The target is a DUF86 domain-containing protein from the Bacteroidota/Chlorobiota group: MTLKKRNYRIYLEDIHLSMTRIVEYVGDISFDGFKQNHLIIDAVVRNFEIIGEASKNIPEQIKEKYPEIPWKKMYSLRNLMSHEYFGVDYEMIWEIITSDLPQNIKDMSKILKAE

The starting binder is a nanobody, numbered sequentially along its chain: QVQLVESGGGLVQAGGSLRLSCAVSGRTDTLSPFGWFRQAPGKEREFVAGIRKSGISTYVADSAKGRFTISRDNAKNSVYLQMDSLKPEDTALYYCAAQKTGWLRDIGDLENYEYWGQGTQVTVSS

The site is mostly helical. The binder's Trp103, in CDR3, lies among largely hydrophobic target residues, including Phe48, Met74, Leu77 and Ile96. Its neighbour Leu104 rests against the target's Lys73, Ser76, Leu77 and Met92, while CDR2 faces an acidic stretch of Asp89, Glu91 and Glu95. Nothing here is measured: all structures and effects on binding are a model's predictions. Each variant is compared with the baseline, the best design so far.

Would a variant with histidine in place of Ser54 and tyrosine in place of Leu104 bind better or worse than the start? Neither; predicted binding is about the same. His54 keeps serine's hydrogen bond to the target's Glu91 and adds packing and a backbone bond there. Tyr104 trades the target's Lys73 for Leu80. The extra contacts bring no net gain, and neither swap is kept.

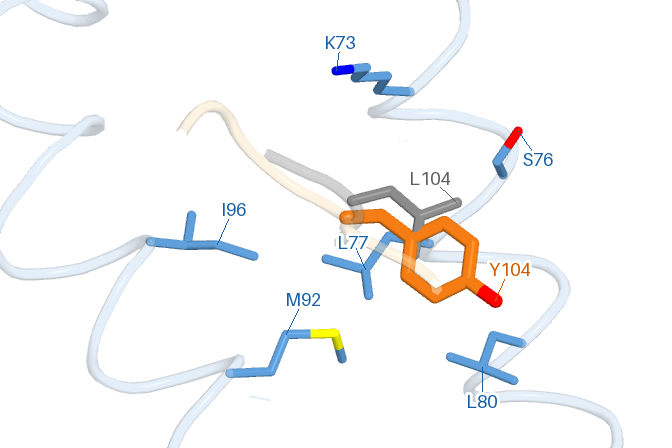
Tyrosine in place of Leu104 near the target's Lys73, Ser76, Leu80 and Met92, with the old side chain gray, the new one orange and target residues blue. Throughout, dashed lines are the polar contacts of just the one model drawn; the text goes by what most predictions agree on, which may be fewer bonds.

Does arginine in place of Ser54, with asparagine in place of Gly102, hurt or help? It helps, the model predicts. Arg54 lies against the target's Phe31 and Glu91, with a backbone hydrogen bond to the latter. Asn102 makes a backbone bond to the target's Lys73, which glycine only grazed. Meanwhile, the binder's Arg52 takes over from Arg105 in pairing with the target's Glu95. Either swap could be responsible, and both enter the baseline.

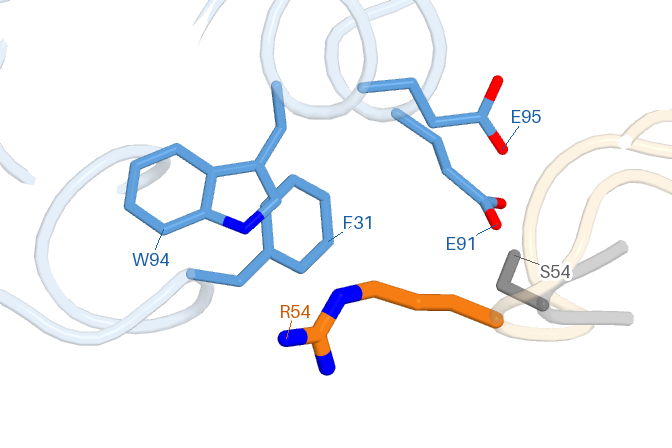
Arginine in place of Ser54, with the target's Phe31, Glu91 and Glu95.

Do tryptophan in place of Arg52 and aspartate in place of Leu104 make the binder bind better? No, predicted binding is far worse, and the model cannot place the binder reliably. Arg52 had formed salt bridges with the target's Asp89 and Glu95, which tryptophan cannot do. Aspartate puts a charge where leucine met the target's greasy Leu80 and Met92. Either could be costly, and both are dropped.

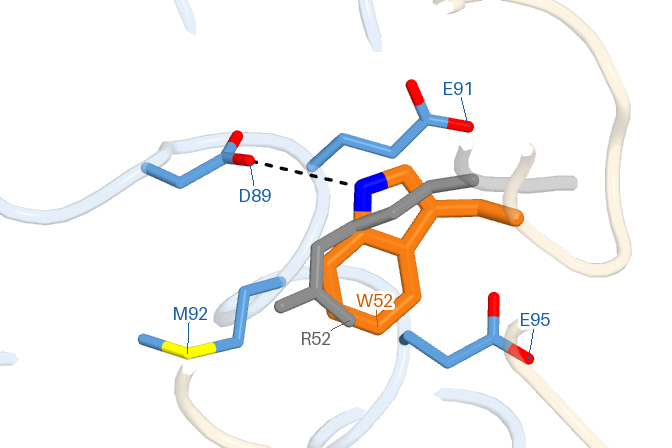
Tryptophan in place of Arg52, with the target's Asp89, Glu91 and Glu95.

What is the verdict on tyrosine in place of Arg105? Neutral, with computed binding essentially unchanged. Arginine sat near the target's Lys73, positive beside positive. Tyrosine removes that pairing and leans on the target's Ser76 and Met92. This looks like better chemistry, so the contacts do not explain the tie. The baseline keeps Arg105.

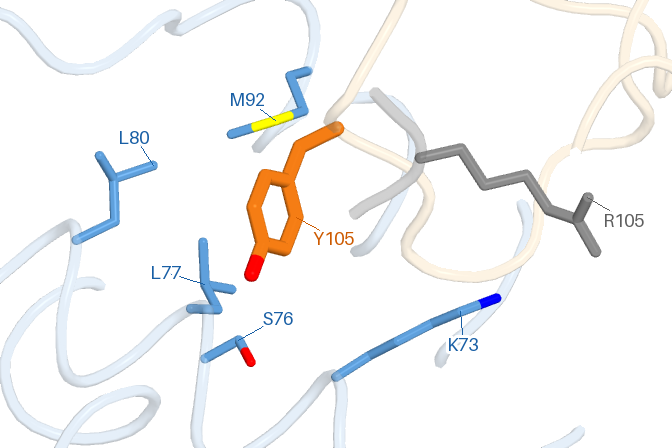
Tyrosine in place of Arg105, with the target's Lys73, Ser76 and Met92.

Suppose asparagine goes in place of Leu104: what happens to binding? It is predicted to improve greatly. Leucine's packing against the target's Ser76, Leu80 and Met92 gives way to a hydrogen bond with Lys73. The binder's Arg105 escapes that lysine's charge and bonds to the backbone of Ser76, while its Thr101 engages the target's Ser99 and Asp100. The small polar residue may let the whole loop settle better. Asn104 joins the baseline.

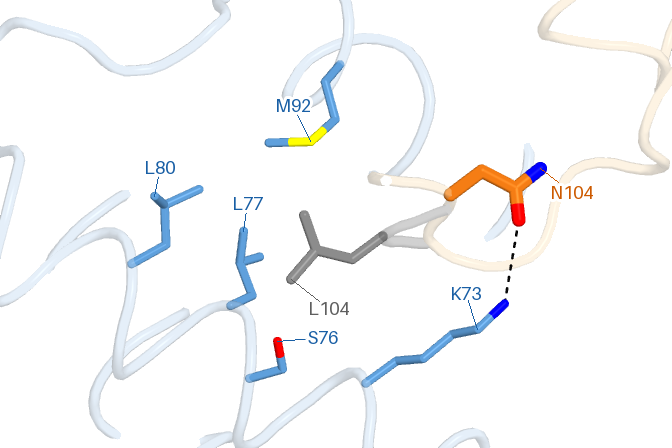
Asparagine in place of Leu104, with the target's Lys73, Ser76, Leu80 and Met92.

Would the variant with glycine in place of Asp29 and leucine in place of Gly55 bind the target better or worse than the baseline? Far worse, by prediction. Position 29, in CDR1, had little contact to lose. Leu55 reaches the target's Phe31, Glu91 and Trp94, but the binder's Arg54 lets go of Glu91 and its Ile56 leaves Phe31. Bulk where glycine stood may displace CDR2, though the other swap cannot be cleared. The baseline stands.

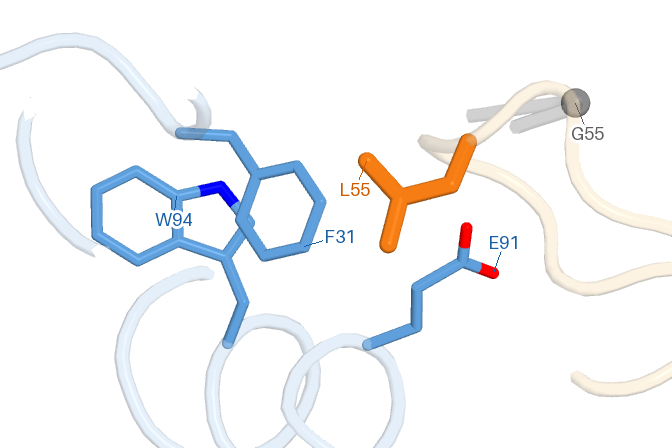
Leucine in place of Gly55 near the target's Phe31, Glu91 and Trp94, with the old binder laid onto the new pose.

Does tyrosine in place of Arg54, with glycine in place of Asn104, hurt or help? It hurts predicted binding. Tyr54 keeps the backbone bond to the target's Glu91 but exchanges Phe31 for Trp94 and Glu95. Gly104 loses asparagine's bond to the target's Lys73, and the binder's Arg105 gives up its bonds to Ser76 and again approaches that lysine. This suggests some of the earlier loop adjustment is undone, although the swaps are not separated. Neither is kept.

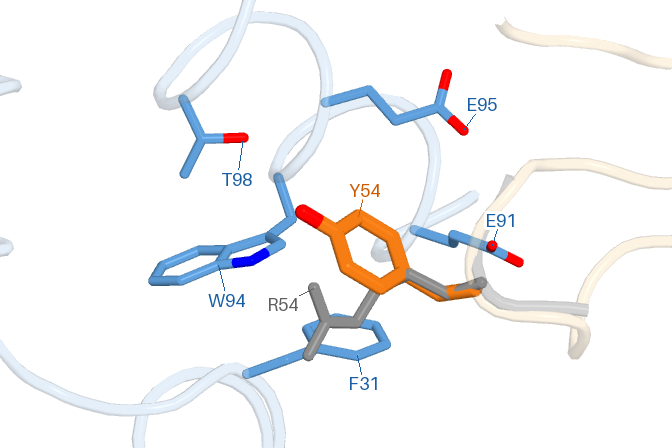
Tyrosine in place of Arg54, with the target's Phe31, Glu91, Trp94 and Glu95.

Do tyrosine in place of Arg105 and methionine in place of Asn112 improve binding? Yes, predicted binding goes up. Like the arginine, Tyr105 touches the target's Leu80 and Met92 and hydrogen-bonds to Ser76, but it also nestles against Lys73. Met112 only brushes that lysine. Tyrosine made no difference earlier, so the gain may depend on the binder's Asn104, on Met112, or on both. The two swaps are carried forward.

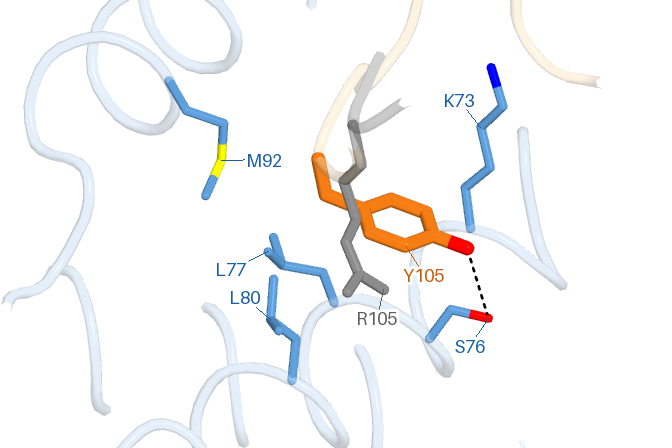
Tyrosine in place of Arg105, with the target's Lys73, Ser76, Leu80 and Met92.

What is the verdict on valine in place of Tyr105? Strongly unfavourable, with much weaker predicted binding. Valine finds the target's Leu77, Leu80 and Met92 but loses Lys73 and the hydrogen bond to Ser76. Farther off, the binder's Ser32 and Arg52 lose their bonds to the target's Glu95. A short hydrophobic side chain apparently cannot replace a long ring with a polar tip. Tyr105 stays.

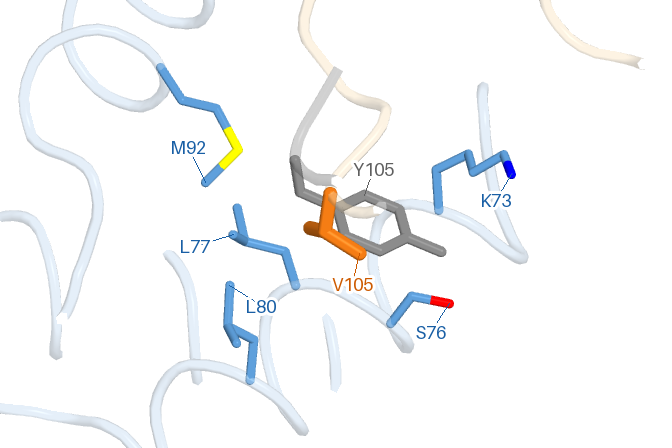
Valine in place of Tyr105, with the target's Ser76, Leu77, Leu80 and Met92.

Suppose we put lysine in place of Arg54 and isoleucine in place of Trp103: what then? Binding is expected to weaken sharply, and no trustworthy arrangement of the complex emerges. Lysine preserves the charge at 54. Isoleucine, however, is much smaller than the tryptophan that filled the target's hydrophobic pocket, and lacks the ring nitrogen that can bond to the target's Asn104. That makes it the likelier culprit, though it is not tested alone. Both swaps are discarded.

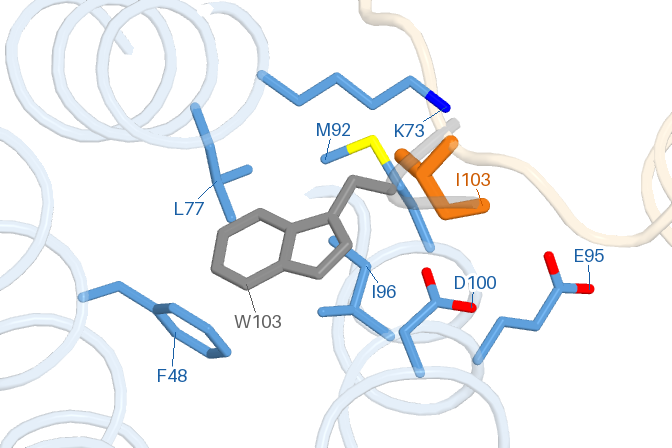
Isoleucine in place of Trp103, with the target's Phe48, Leu77, Ile96 and Asp100.

Would the variant with asparagine in place of Ser57 bind better or worse than the baseline? Far worse, the model predicts. Serine hydrogen-bonded to the target's Asp89 and Glu91; asparagine retains only the backbone bond to Glu91. The binder's Arg52 also loses its salt bridges. Both side chains are polar, so the trouble is probably size and geometry. Ser57 remains.

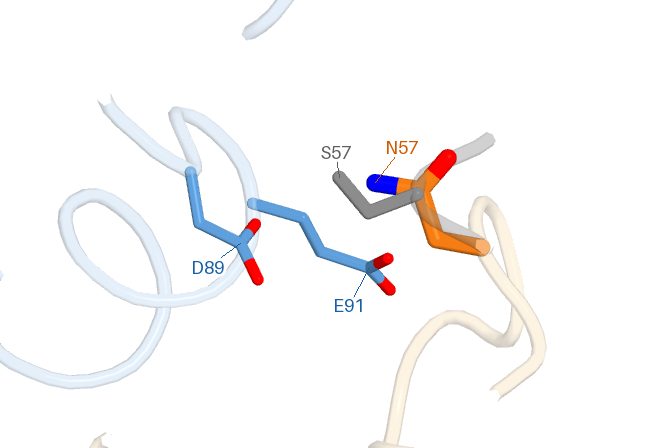
Asparagine in place of Ser57, with the target's Asp89 and Glu91.

Does tyrosine in place of Arg52 hurt or help? It hurts predicted binding badly. Tyrosine lies against the same target residues, Glu91, Met92 and Glu95, but cannot form the salt bridges to Asp89 and Glu95. The binder's Arg54 and Ser57 lose bonds as well. Since the direct packing survives, the positive charge seems to be what is missed. The baseline keeps its arginine.

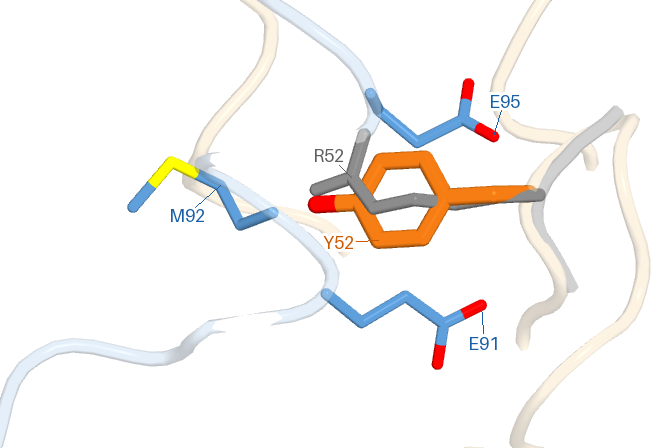
Tyrosine in place of Arg52 near the target's Glu91, Met92 and Glu95, with the old binder laid onto the new pose.

Does leucine in place of Arg54 make the binder bind better? No, modelled binding stays about the same. Leucine reproduces arginine's contact with the target's Phe31 and Glu91, including the backbone bond. Despite the acids nearby, this position seems to need packing more than charge. With nothing gained, Arg54 stays.

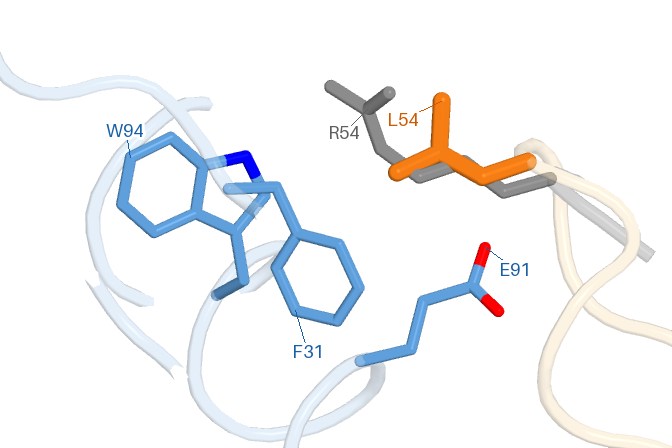
Leucine in place of Arg54, with the target's Phe31, Glu91 and Trp94.

What is the verdict on alanine in place of Arg52 with tryptophan in place of Arg54? Very unfavourable for predicted binding. Both new residues merely skim the target's Glu95, giving up the arginines' hold on Asp89, Glu91 and Phe31. The binder's Ile56 and Ser57 lose bonds too. Removing the charge at 52 may be explanation enough, but the tryptophan could contribute. Neither is kept.

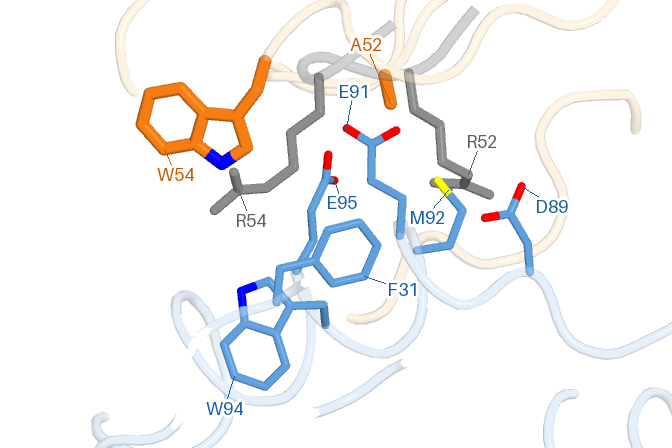
Alanine in place of Arg52 and tryptophan in place of Arg54, with the target's Phe31, Asp89, Glu91 and Glu95.

Suppose leucine goes in place of Lys53 and glutamine in place of Asn104: how does binding respond? The model expects it to weaken greatly. The backbone bond from position 53 moves from the target's Glu91 to Glu95, and the binder's Tyr105 loses its bond to the target's Ser76. Glutamine makes only glancing contact, as Asn104 itself does in this baseline. These modest shifts do not fully explain so large a drop. The baseline holds.

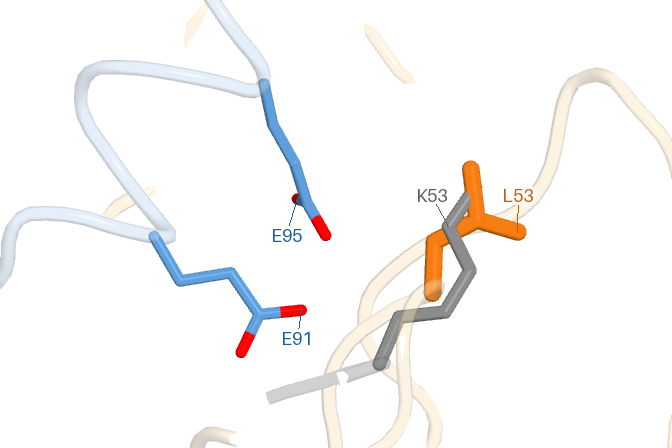
Leucine in place of Lys53, with the target's Glu91 and Glu95.

Would a variant with asparagine in place of Lys53 and isoleucine in place of Tyr105 bind better or worse than the baseline? Much worse, as computed. Asn53 loses the backbone bond to the target's Glu91. Ile105 touches the target's Leu77 and Leu80 but abandons Lys73, Ser76 and Met92, and the binder's Ser32 and Arg52 lose their bonds to Glu95. This resembles the valine result, though Asn53 may share the blame. Both are dropped.

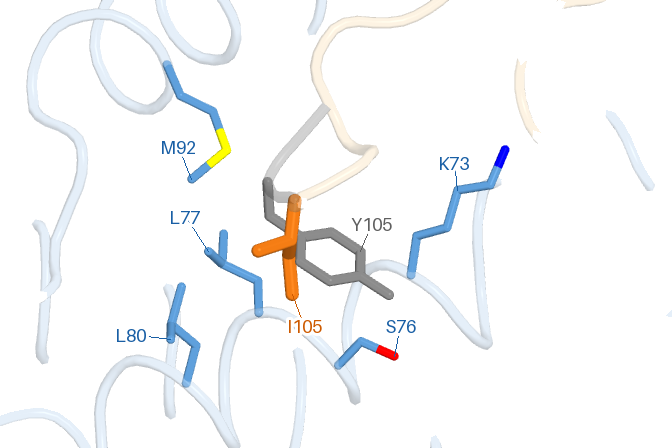
Isoleucine in place of Tyr105, with the target's Ser76, Leu77, Leu80 and Met92.

Does asparagine in place of Tyr105 hurt or help? It hurts, according to the prediction. Asparagine hardly reaches the target's Ser76, Leu77 and Met92, so tyrosine's packing and hydrogen bond both disappear. Polarity without reach seems insufficient here, and the baseline is unchanged.

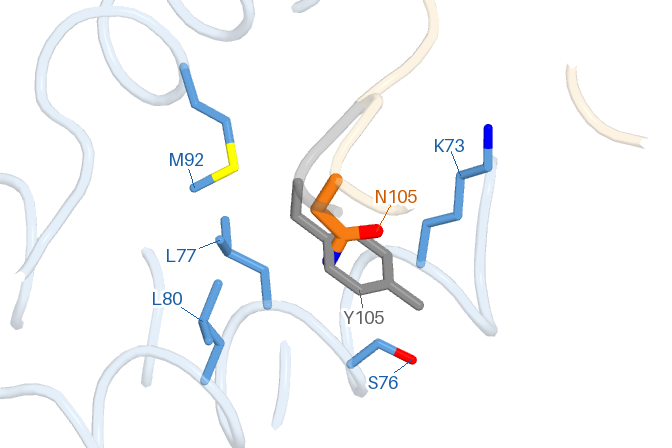
Asparagine in place of Tyr105, with the target's Ser76, Leu77 and Met92.

Does glutamate in place of Tyr105 improve binding? No, predicted binding is worse. Glutamate still lies against the target's Ser76, Leu80 and Met92, but it loses the hydrogen bond and forms no salt bridge with Lys73. The target's Glu95 also switches partners, from the binder's Arg52 to Arg54. A charge probably sits poorly on this partly hydrophobic patch, and the swap is not kept.

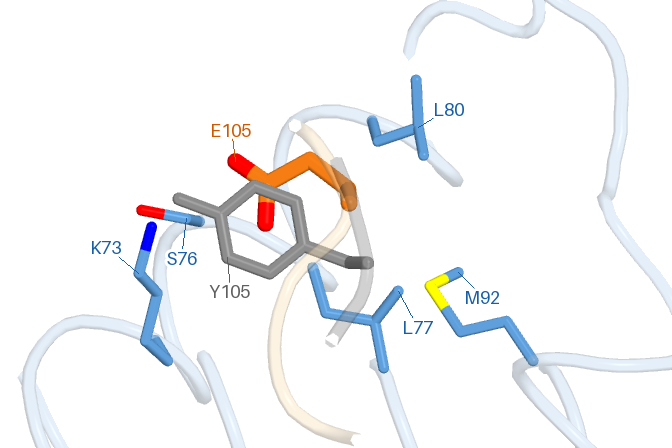
Glutamate in place of Tyr105, with the target's Lys73, Ser76, Leu80 and Met92.

The best design overall therefore carries Arg54, Asn102, Asn104, Tyr105 and Met112. It is predicted to bind far better than the start, with a confidently modelled interface: QVQLVESGGGLVQAGGSLRLSCAVSGRTDTLSPFGWFRQAPGKEREFVAGIRKRGISTYVADSAKGRFTISRDNAKNSVYLQMDSLKPEDTALYYCAAQKTNWNYDIGDLEMYEYWGQGTQVTVSS

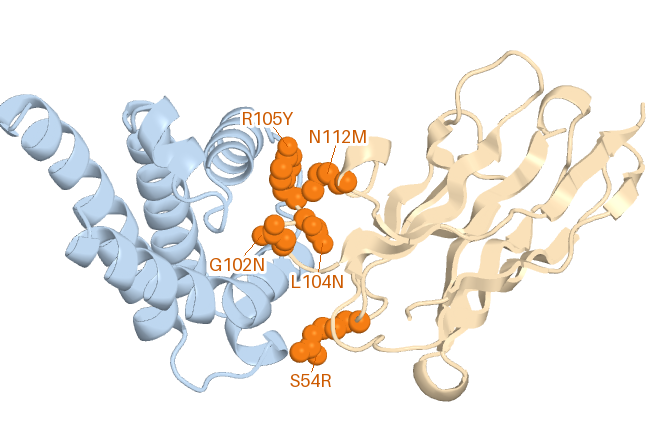
The whole final complex, with the target pale blue, the binder pale orange and side chains that differ from the start as orange spheres.

So what does this target want? At its acidic stretch, the predictions favour arginine at binder position 52, pairing with Asp89 and Glu95, and a small serine at 57. Binder position 54 accepts arginine or leucine against the target's Phe31 and Glu91. The binder's Lys53 and Gly55 are safest left alone, although they were only changed alongside other residues.

In CDR3, the predictions favour tryptophan at 103 to fill the hydrophobic pocket, asparagine rather than leucine at 104, and tyrosine at 105 to span the target's Lys73, Ser76, Leu80 and Met92. The binder's Asn102 and Met112 come with improvements, but their own contributions are unknown. The computed results argue against removing the charge at 52, enlarging 57, or putting a short or acidic side chain at 105. They also warn against added contacts that come at the cost of CDR2's bonds to the target's acids.